Biochemist: The target is a glutaredoxin from Gammaproteobacteria: MNEVVIFTTRWCPFCIRAKALLDRKAVVYQEVAVDGDAAMRQEMAEAAGATSVPQIWIGGQHIGGCDQLYGLERSGGLDPLLAC

The starting binder is an antibody Fv: VH: QVQLQQSDAELVKPGASVKISCKASGYNATKYFIHWVKQKPEQGLEWIGYIYMFMGLKKYNEKFKGKATLTADKSSSTAYMQLNSLTSEDSAVYFCKMLTQKYWGQGTTLTVSS VL: DIVMTQSQKFMSTSLGNRVSVTCKASQNIGNKLAWFQQKPGQSPKTLIYSASRRLSGVPDRFTGSGSGTDFTLTINNVQSEDLAEYFCQQQYDEVLTFGGGTKLEIK

Computed backbone of the complex, before any changes:
């Protein structure tokens, strides 16, 4: 089973929505909250090539944000990636 | 599967430091969060923190800041936990683990004896 | 920190019986709960994550249930090898916390 990482802020609507999908999949994911943590947010931005939250990695593969996660779900690509 | 192998038991004097290793082997071993856990007899389990070698991320339980220092060597897929200024309260079994894996590291017993 | 409470420190049962180990969170943690088994002299191993998902190789007589604040690990048809201490852990917060443990004895 692949490790799932999500970077978030506390009141981010897209973060809540992305987590809701992951929760429906009943997967263990590591949430990294970046609220008030400029250094952690900078690390995320460098790794993602983007400054917005959420940012999601599965098995070290950068998925992107909420829209990309849901896009994977709709295409049937999310379940195989989580299982790897 | 990823497997975790920890360093051998340590017997040390108060005031010393010790560095416990946790070698991760297997496919994508550096892309898992390595969590550290302390278990004292009769006191249960305490989470110390994690290190994520892939991105160089660390998080500490506030209770262990200053006591524990987490590092890693990505090229050898090895996580380390250094414990400083040891006292008898640091005597425990220390585990490394991954949240998504069935098996934990085998544990490293630390005995701090005056 | 989120306090995880296992109100029963000890439980005793007979072979073949059904037992339930409970775990209560001090706040809503959704389904972000794991169960661990630690046999005497061994390191813990993970049985269940996300409240109800068994890891590969865990017997189906182990069942996790609950959400929110109240969680249960049920062991059906208890076997002699189930002699262990059982811990819950919340995986909801950045700071992970464990329950105090429940020792299962088989009489």
């Amino acid at each position: 089973m692949n490790e799932v990482v999500i970077f978030t802020t506390r009141w981010c609507p897209f973060c809540i929505r992305a987590k809701a999908l992951l929760d429906r999949k009943a997967v263990v994911y590591q949430e990294v909250a970046v609220d008030g943590d400029a250094a952690m947010r900078q690390e995320m931005a460098e790794a993602a090539g983007a400054t917005s939250v959420p940012q999601i990695w599965i098995g070290g593969q950068h998925i992107g944000g909420c829209d990309q996660l849901y896009g994977l779900e709709r295409s049937g690509g999310l379940d195989p990636l989580l299982a790897c | 599967q990823v497997q975790l192998q920890q360093s051998d038991a340590e017997l040390v004097k108060p005031g010393a430091s010790v560095k416990i290793s946790c070698k991760a082997s297997g496919y994508n071993a550096t892309k898992y969060f390595i969590h550290w856990v302390k278990q004292k007899p009769e006191q249960g389990l305490e989470w110390i923190g994690y290190i994520y070698m892939f991105m160089g991320l660390k998080k500490y339980n506030e209770k262990f800041k200053g006591k524990a220092t987490l590092t890693a060597d990505k090229s050898s897929s090895t996580a380390y936990m250094q414990l400083n200024s040891l006292t008898s309260e640091d005597s425990a079994v220390y585990f490394c683990k991954m949240l998504t894996q069935k098996y934990w590291g085998q544990g490293t017993t630390l005995t701090v004896s005056s | 920190d989120i306090v995880m409470t296992q109100s029963q420190k000890f439980m005793s049962t007979s072979l073949g019986n059904r037992v339930s180990v409970t775990c209560k969170a001090s706040q809503n943690i959704g389904n972000k709960l794991a169960w661990f088994q630690q046999k005497p002299g061994q390191s813990p191993k993970t049985l269940i994550y996300s409240a109800s998902r068994r890891l590969s190789g865990v017997p189906d007589r182990f069942t996790g249930s609950g959400s929110g604040t109240d969680f249960t690990l049920t062991i059906n048809n208890v076997q002699s090898e189930d002699l262990a201490e059982y811990f819950c852990q919340q995986q909801y917060d950045e700071v992970l916390t464990f329950g105090g443990g429940t020792k299962l004895e088989i009489k």

Where do they meet?

Structural biologist: The heavy chain covers target strand residues Glu3 to Phe7 and Gln30, reaching Trp57 and the helix bearing Met40, Glu43 and Ala47. The light chain meets the target's Met1 and the stretch from Asp23 to Tyr29. Numbering is sequential along each chain. Every structure here, and every gain, loss or tie, is computed rather than measured.

Biochemist: Should I expect heavy-chain tyrosine 32 to alanine to boost binding?

Structural biologist: No, expect a decline. This CDR-H1 tyrosine hydrogen-bonds to the target's Met1 backbone and lies against its Glu3. Alanine keeps contact with Glu3 but cannot make the bond, which probably explains the loss.

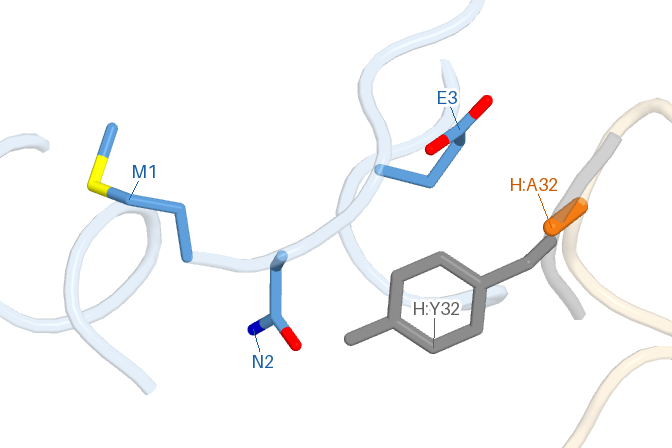
Heavy-chain tyrosine 32 to alanine beside target Met1, Asn2 and Glu3, with the old side chain gray, the new orange and target residues blue. Here and below, any dashes link polar atoms that lie close in one sampled model; only those that persist from model to model count as bonds in the text.

Biochemist: What happens to binding with light-chain glutamine 91 to tyrosine?

Structural biologist: It likely goes up a lot, and this mutant becomes the incumbent. In CDR-L3, glutamine only grazes the target's Val28, whereas the ring packs against it, plausibly covering that hydrophobic side chain better. Light-chain Glu94 also gains contact with target Val32 and a bond to the Ala33 backbone, though light-chain Tyr49 and Ser50 lose their links to target Met1 and Ala26.

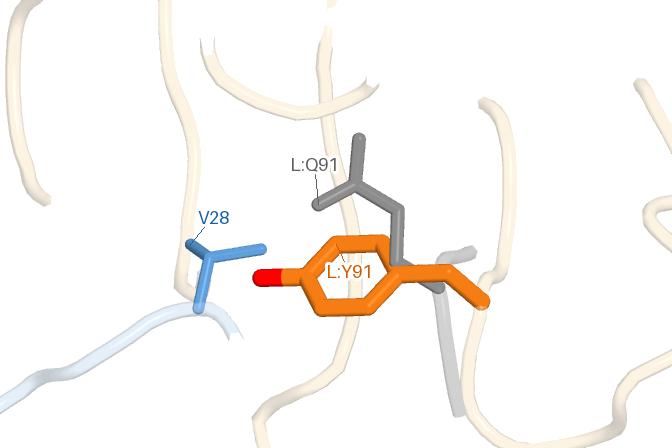
Light-chain glutamine 91 to tyrosine beside target Val28.

Biochemist: Is the heavy-chain phenylalanine 33 to valine mutant a stronger binder than the incumbent?

Structural biologist: No, it is predicted to be much weaker. The CDR-H1 ring spans target Glu3, Val5, Gln30 and Val32. Valine keeps the backbone hydrogen bond to Glu3 but misses both target valines, suggesting that hydrophobic reach matters here.

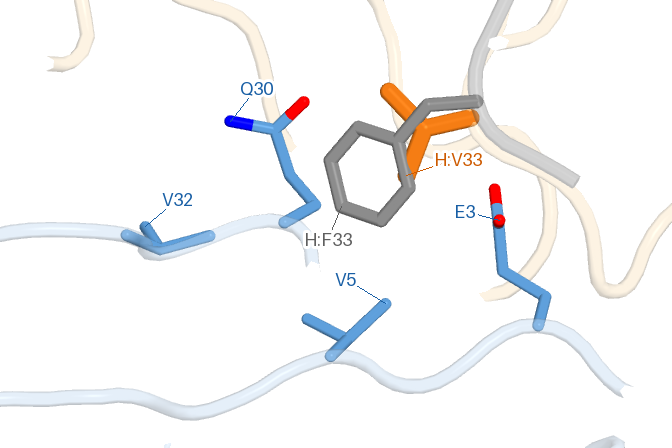
Heavy-chain phenylalanine 33 to valine with target Glu3, Val5, Gln30 and Val32.

Biochemist: Would heavy-chain histidine 35 to arginine, plus heavy-chain methionine 55 to valine, bind less well than the incumbent?

Structural biologist: Yes, far less well in the model, with no reliable placement on the target. In the incumbent, His35 hydrogen-bonds to target Gln30, and Met55 in CDR-H2 rests on target Phe7 and Trp57. Arginine may be too long or valine too short; I cannot separate the two.

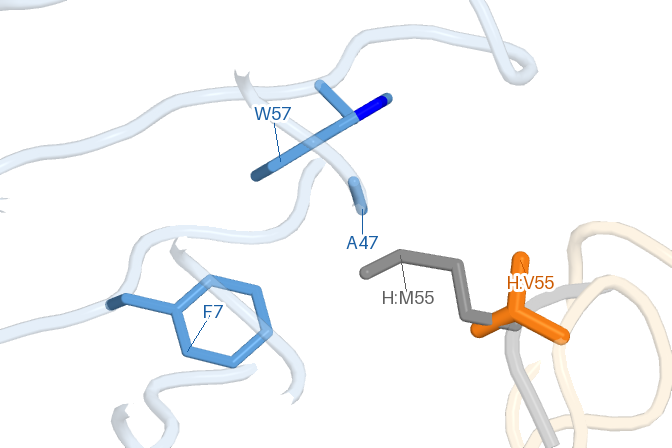
Heavy-chain methionine 55 to valine, laid onto the earlier pose, with target Phe7, Ala47 and Trp57.

Biochemist: Explain what heavy-chain phenylalanine 33 to serine, with heavy-chain methionine 55 to alanine, does to binding.

Structural biologist: The pair is predicted to impair it severely, leaving the pose uncertain. Both swaps shrink large hydrophobic side chains, one covering target Val5 and Val32, the other Phe7 and Trp57. Lost packing at either could be responsible.

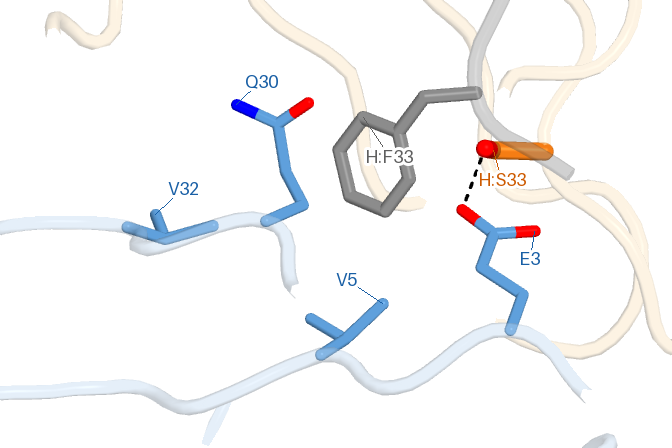
Heavy-chain phenylalanine 33 to serine with target Glu3, Val5, Gln30 and Val32.

Biochemist: Does heavy-chain methionine 55 to isoleucine, with light-chain lysine 32 to arginine, make a better binder?

Structural biologist: No, a much worse one by prediction, with no dependable pose. The CDR-L1 lysine forms a salt bridge with target Asp23 and lies along Tyr29. Arginine keeps the charge and isoleucine the hydrophobicity, so shape may be the problem at either position.

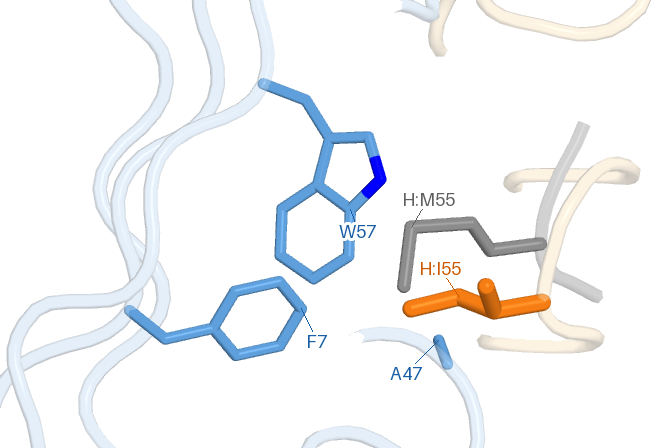
Heavy-chain methionine 55 to isoleucine with target Phe7, Ala47 and Trp57.

Biochemist: Should I expect a boost from heavy-chain tyrosine 32 to valine?

Structural biologist: No, a decline is likely. Valine hardly reaches target Glu3 and, like alanine, cannot bond to the Met1 backbone. Gains elsewhere, including a bond from heavy-chain Asn28 to the target's Gly59 backbone, apparently fail to compensate.

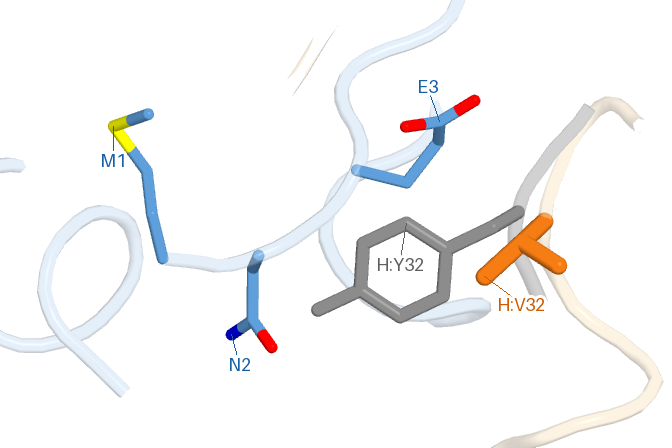
Heavy-chain tyrosine 32 to valine with target Met1, Asn2 and Glu3.

Biochemist: What happens to binding in the heavy-chain leucine 57 to valine mutant?

Structural biologist: It likely goes down. This CDR-H2 leucine touches target Phe7, Met40 and Glu43, while valine reaches only Met40. The shorter side chain seems to underfill the space, even though heavy-chain Lys59 picks up contacts with target Ala33 and Met40.

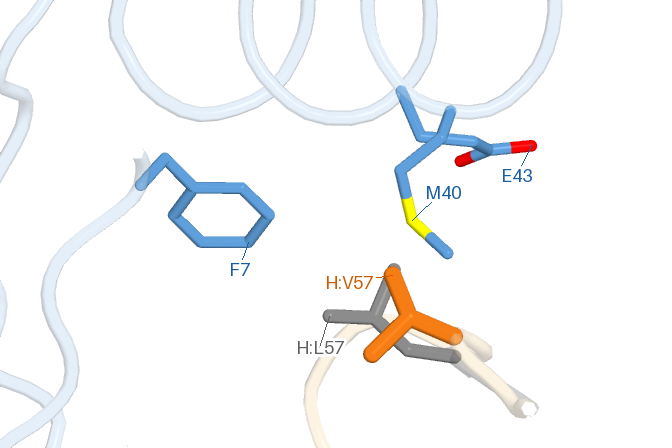
Heavy-chain leucine 57 to valine with target Phe7, Met40 and Glu43.

Biochemist: Take light-chain lysine 32 to asparagine with light-chain serine 50 to methionine. Is that stronger than the incumbent?

Structural biologist: No, far weaker in the prediction, and it docks differently. The salt bridge to target Asp23 disappears, and Asn32 merely brushes target Thr51. Position 50 leaves target Ala26 and Val28 for Gln42. Losing the charge may release the original pose, but the added bulk could also contribute.

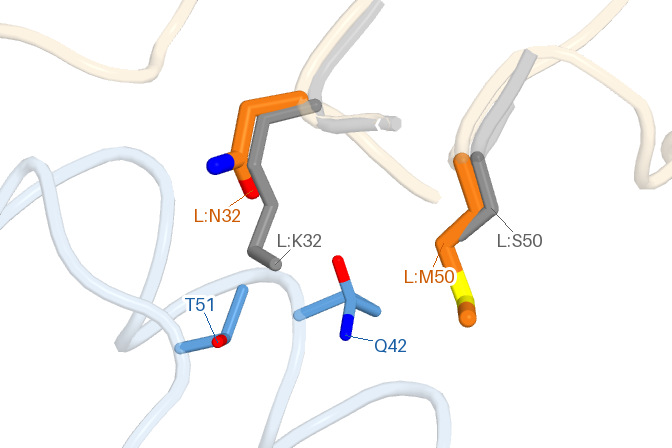
Light-chain lysine 32 to asparagine and serine 50 to methionine, with the old binder laid onto the new pose, near target Gln42 and Thr51.

Biochemist: Would the heavy-chain threonine 100 to aspartate mutant bind less well than the incumbent?

Structural biologist: Yes, less well, as computed. Either residue at this CDR-H3 position contacts target Val28, but aspartate puts a negative charge near target Glu3. Repulsion is the likely cost.

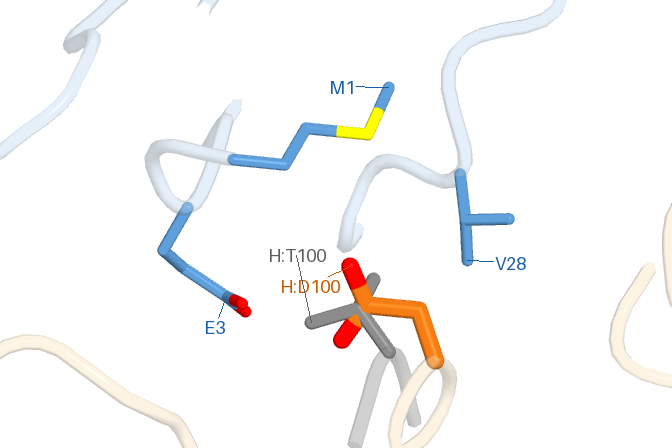
Heavy-chain threonine 100 to aspartate with target Met1, Glu3 and Val28.

Biochemist: Explain the effect of heavy-chain tyrosine 52 to isoleucine together with light-chain arginine 53 to tyrosine.

Structural biologist: They are expected to impair binding greatly. Heavy-chain Tyr52 covers target Val5, whereas isoleucine only skims Val32. Light-chain position 53 stays against target Ala26, but heavy-chain Tyr32 loses its bond to target Met1. I suspect the missing ring, though neither swap is isolated.

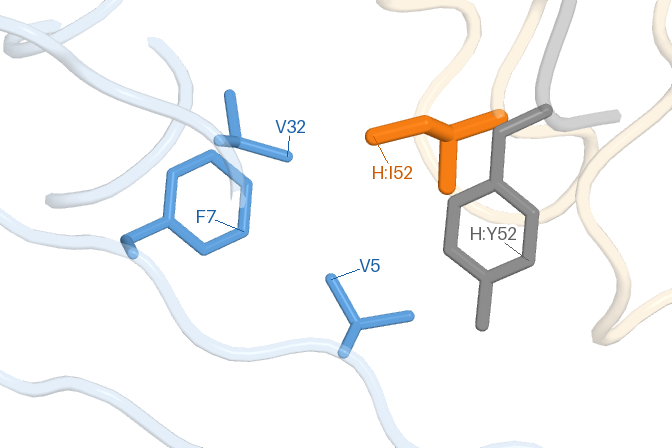
Heavy-chain tyrosine 52 to isoleucine with target Val5, Phe7 and Val32.

Biochemist: Do heavy-chain tyrosine 50 to phenylalanine and heavy-chain methionine 55 to alanine improve the binder?

Structural biologist: No, they are predicted to make it much worse, and no convincing pose emerges. Tyr50 only lightly touches target Gln30, Val32 and Met40, and loses just a hydroxyl. Removing methionine from target Phe7 and Trp57 looks more disruptive, but that is an inference from paired swaps.

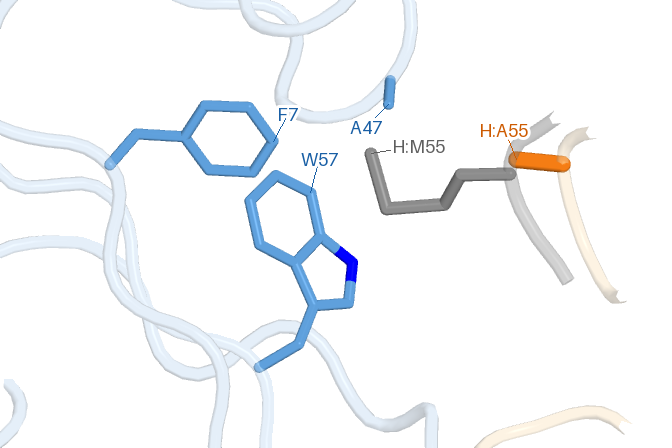
Heavy-chain methionine 55 to alanine, laid onto the earlier pose, with target Phe7, Ala47 and Trp57.

Biochemist: Should I expect light-chain lysine 32 to tyrosine to boost binding?

Structural biologist: No, expect a steep decline. This swap alone leaves the model unable to place the binder with confidence. Tyrosine cannot form the salt bridge to target Asp23, and its ring may fit poorly beside Tyr29. Given the arginine mutant, I would not assume that any positive residue will do.

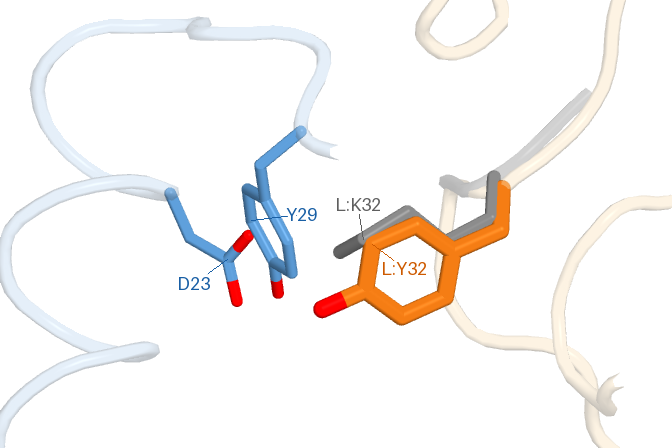
Light-chain lysine 32 to tyrosine, laid onto the earlier pose, with target Asp23 and Tyr29.

Biochemist: What happens to binding with heavy-chain threonine 100 to asparagine?

Structural biologist: It likely goes up, making this the new incumbent. Asparagine keeps the contact with target Val28, packs against Met1 and hydrogen-bonds to the backbone of Met1 and Asn2. Unlike aspartate, the amide can donate hydrogen bonds and brings no charge toward target Glu3, which plausibly explains the difference.

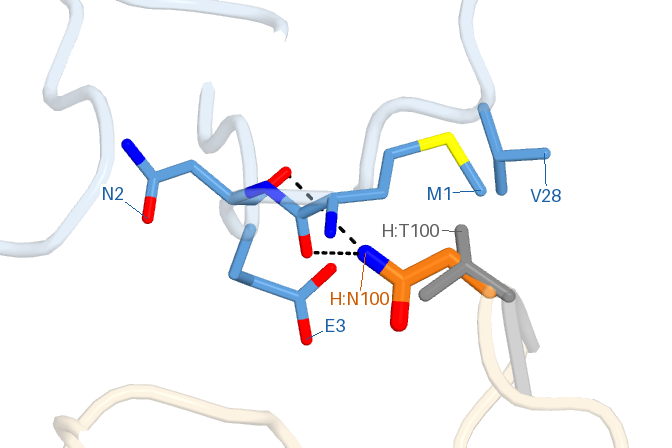
Heavy-chain threonine 100 to asparagine with target Met1, Asn2, Glu3 and Val28.

Biochemist: Is the heavy-chain phenylalanine 54 to leucine mutant stronger than that incumbent?

Structural biologist: No, it is modelled as weaker. Both side chains sit against target Gly60 from CDR-H2, so the contacts do not explain the drop. A flat ring may simply lie better on glycine's exposed backbone.

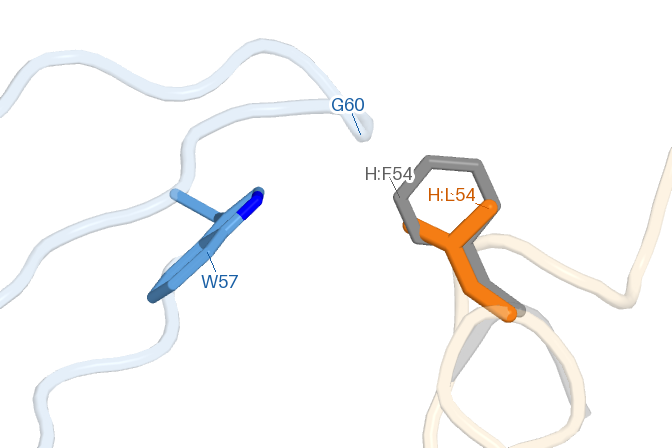
Heavy-chain phenylalanine 54 to leucine with target Trp57 and Gly60.

Biochemist: Would light-chain arginine 53 to asparagine, plus light-chain leucine 55 to tyrosine, bind less well than the incumbent?

Structural biologist: No, it is predicted to bind better, and both swaps carry forward. In CDR-L2, Tyr55 packs against target Met1, which leucine scarcely reaches. Asn53 has less contact with target Ala26 than arginine does, and heavy-chain Leu99 loses its packing against target Val28. Covering Met1 is a plausible benefit, but the credit belongs to the pair.

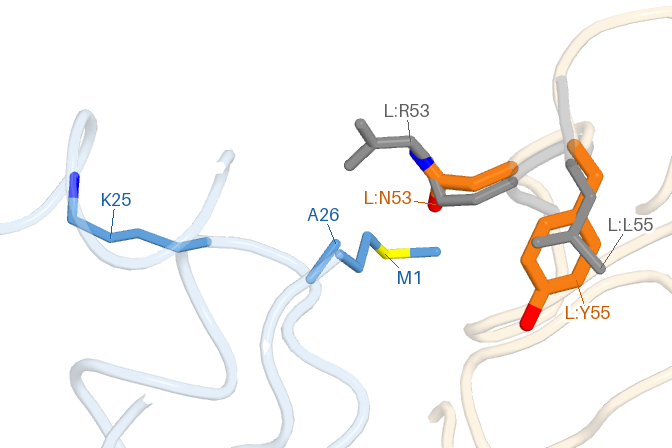
Light-chain arginine 53 to asparagine and leucine 55 to tyrosine with target Met1, Lys25 and Ala26.

Biochemist: Explain what light-chain serine 50 to valine does to binding.

Structural biologist: It leaves predicted binding about the same, so the incumbent stays. In the incumbent, this CDR-L2 serine hydrogen-bonds to the target's Ala26 backbone. Valine gives that up but still rests on Ala26, so the bond seems dispensable, or is offset by nonpolar contact.

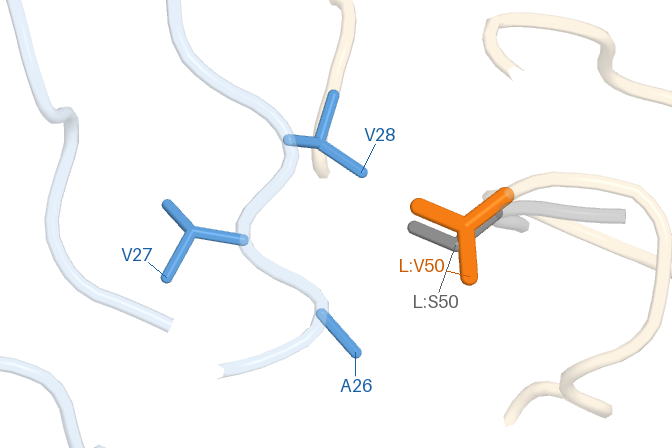
Light-chain serine 50 to valine with target Ala26, Val27 and Val28.

Biochemist: Does heavy-chain histidine 35 to serine make a better binder?

Structural biologist: No, a far worse one in the prediction. Serine makes no lasting target contact, losing histidine's bond to Gln30. Heavy-chain Leu99 and Asn100 engage that glutamine instead, while heavy-chain Asn28, Tyr50 and Met55 each lose a contact. Histidine's size and bonding geometry appear to hold this region in position.

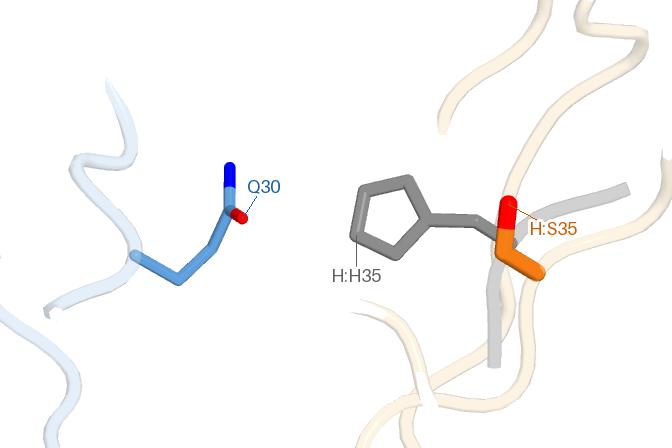
Heavy-chain histidine 35 to serine with target Gln30.

Biochemist: Which design comes out best overall?

Structural biologist: The one carrying heavy-chain threonine 100 to asparagine and light-chain glutamine 91 to tyrosine, arginine 53 to asparagine and leucine 55 to tyrosine. It is predicted to bind far better than the start, with a confidently modelled interface. Its sequence is: VH: QVQLQQSDAELVKPGASVKISCKASGYNATKYFIHWVKQKPEQGLEWIGYIYMFMGLKKYNEKFKGKATLTADKSSSTAYMQLNSLTSEDSAVYFCKMLNQKYWGQGTTLTVSS VL: DIVMTQSQKFMSTSLGNRVSVTCKASQNIGNKLAWFQQKPGQSPKTLIYSASNRYSGVPDRFTGSGSGTDFTLTINNVQSEDLAEYFCQQYYDEVLTFGGGTKLEIK

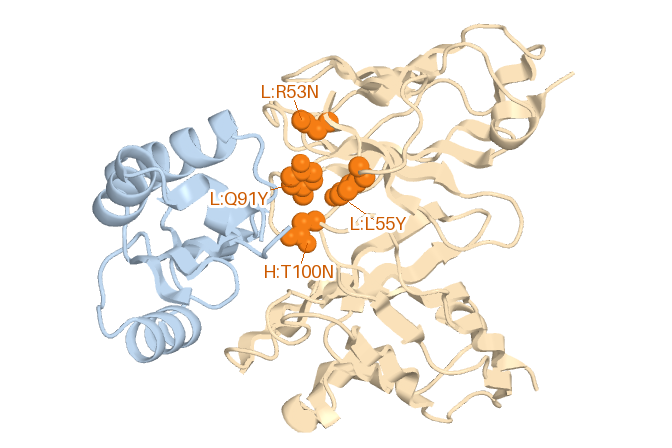
The whole final complex, with the target pale blue, the binder pale orange and side chains that differ from the start as orange spheres.

Biochemist: So what does this target want from a binder?

Structural biologist: The predictions favor large hydrophobic side chains over its strands and neighboring surface: heavy-chain Phe33 on target Val5 and Val32, heavy-chain Leu57 on Phe7 and Met40, heavy-chain Phe54 on Gly60, and light-chain Tyr91 on Val28. Heavy-chain Tyr52 and Met55 also look worth keeping, though the evidence comes only from paired swaps.

They favor well-placed polar partners too: light-chain Lys32 for target Asp23, heavy-chain His35 for Gln30, and heavy-chain Tyr32 and Asn100 for the target's N-terminal backbone. Light-chain Tyr55 over target Met1 is favored in combination with light-chain Asn53, and light-chain position 50 accepts serine or valine.

They argue against shrinking the heavy-chain packing residues, replacing the lysine or histidine anchors, and putting negative charge near the target's Glu3.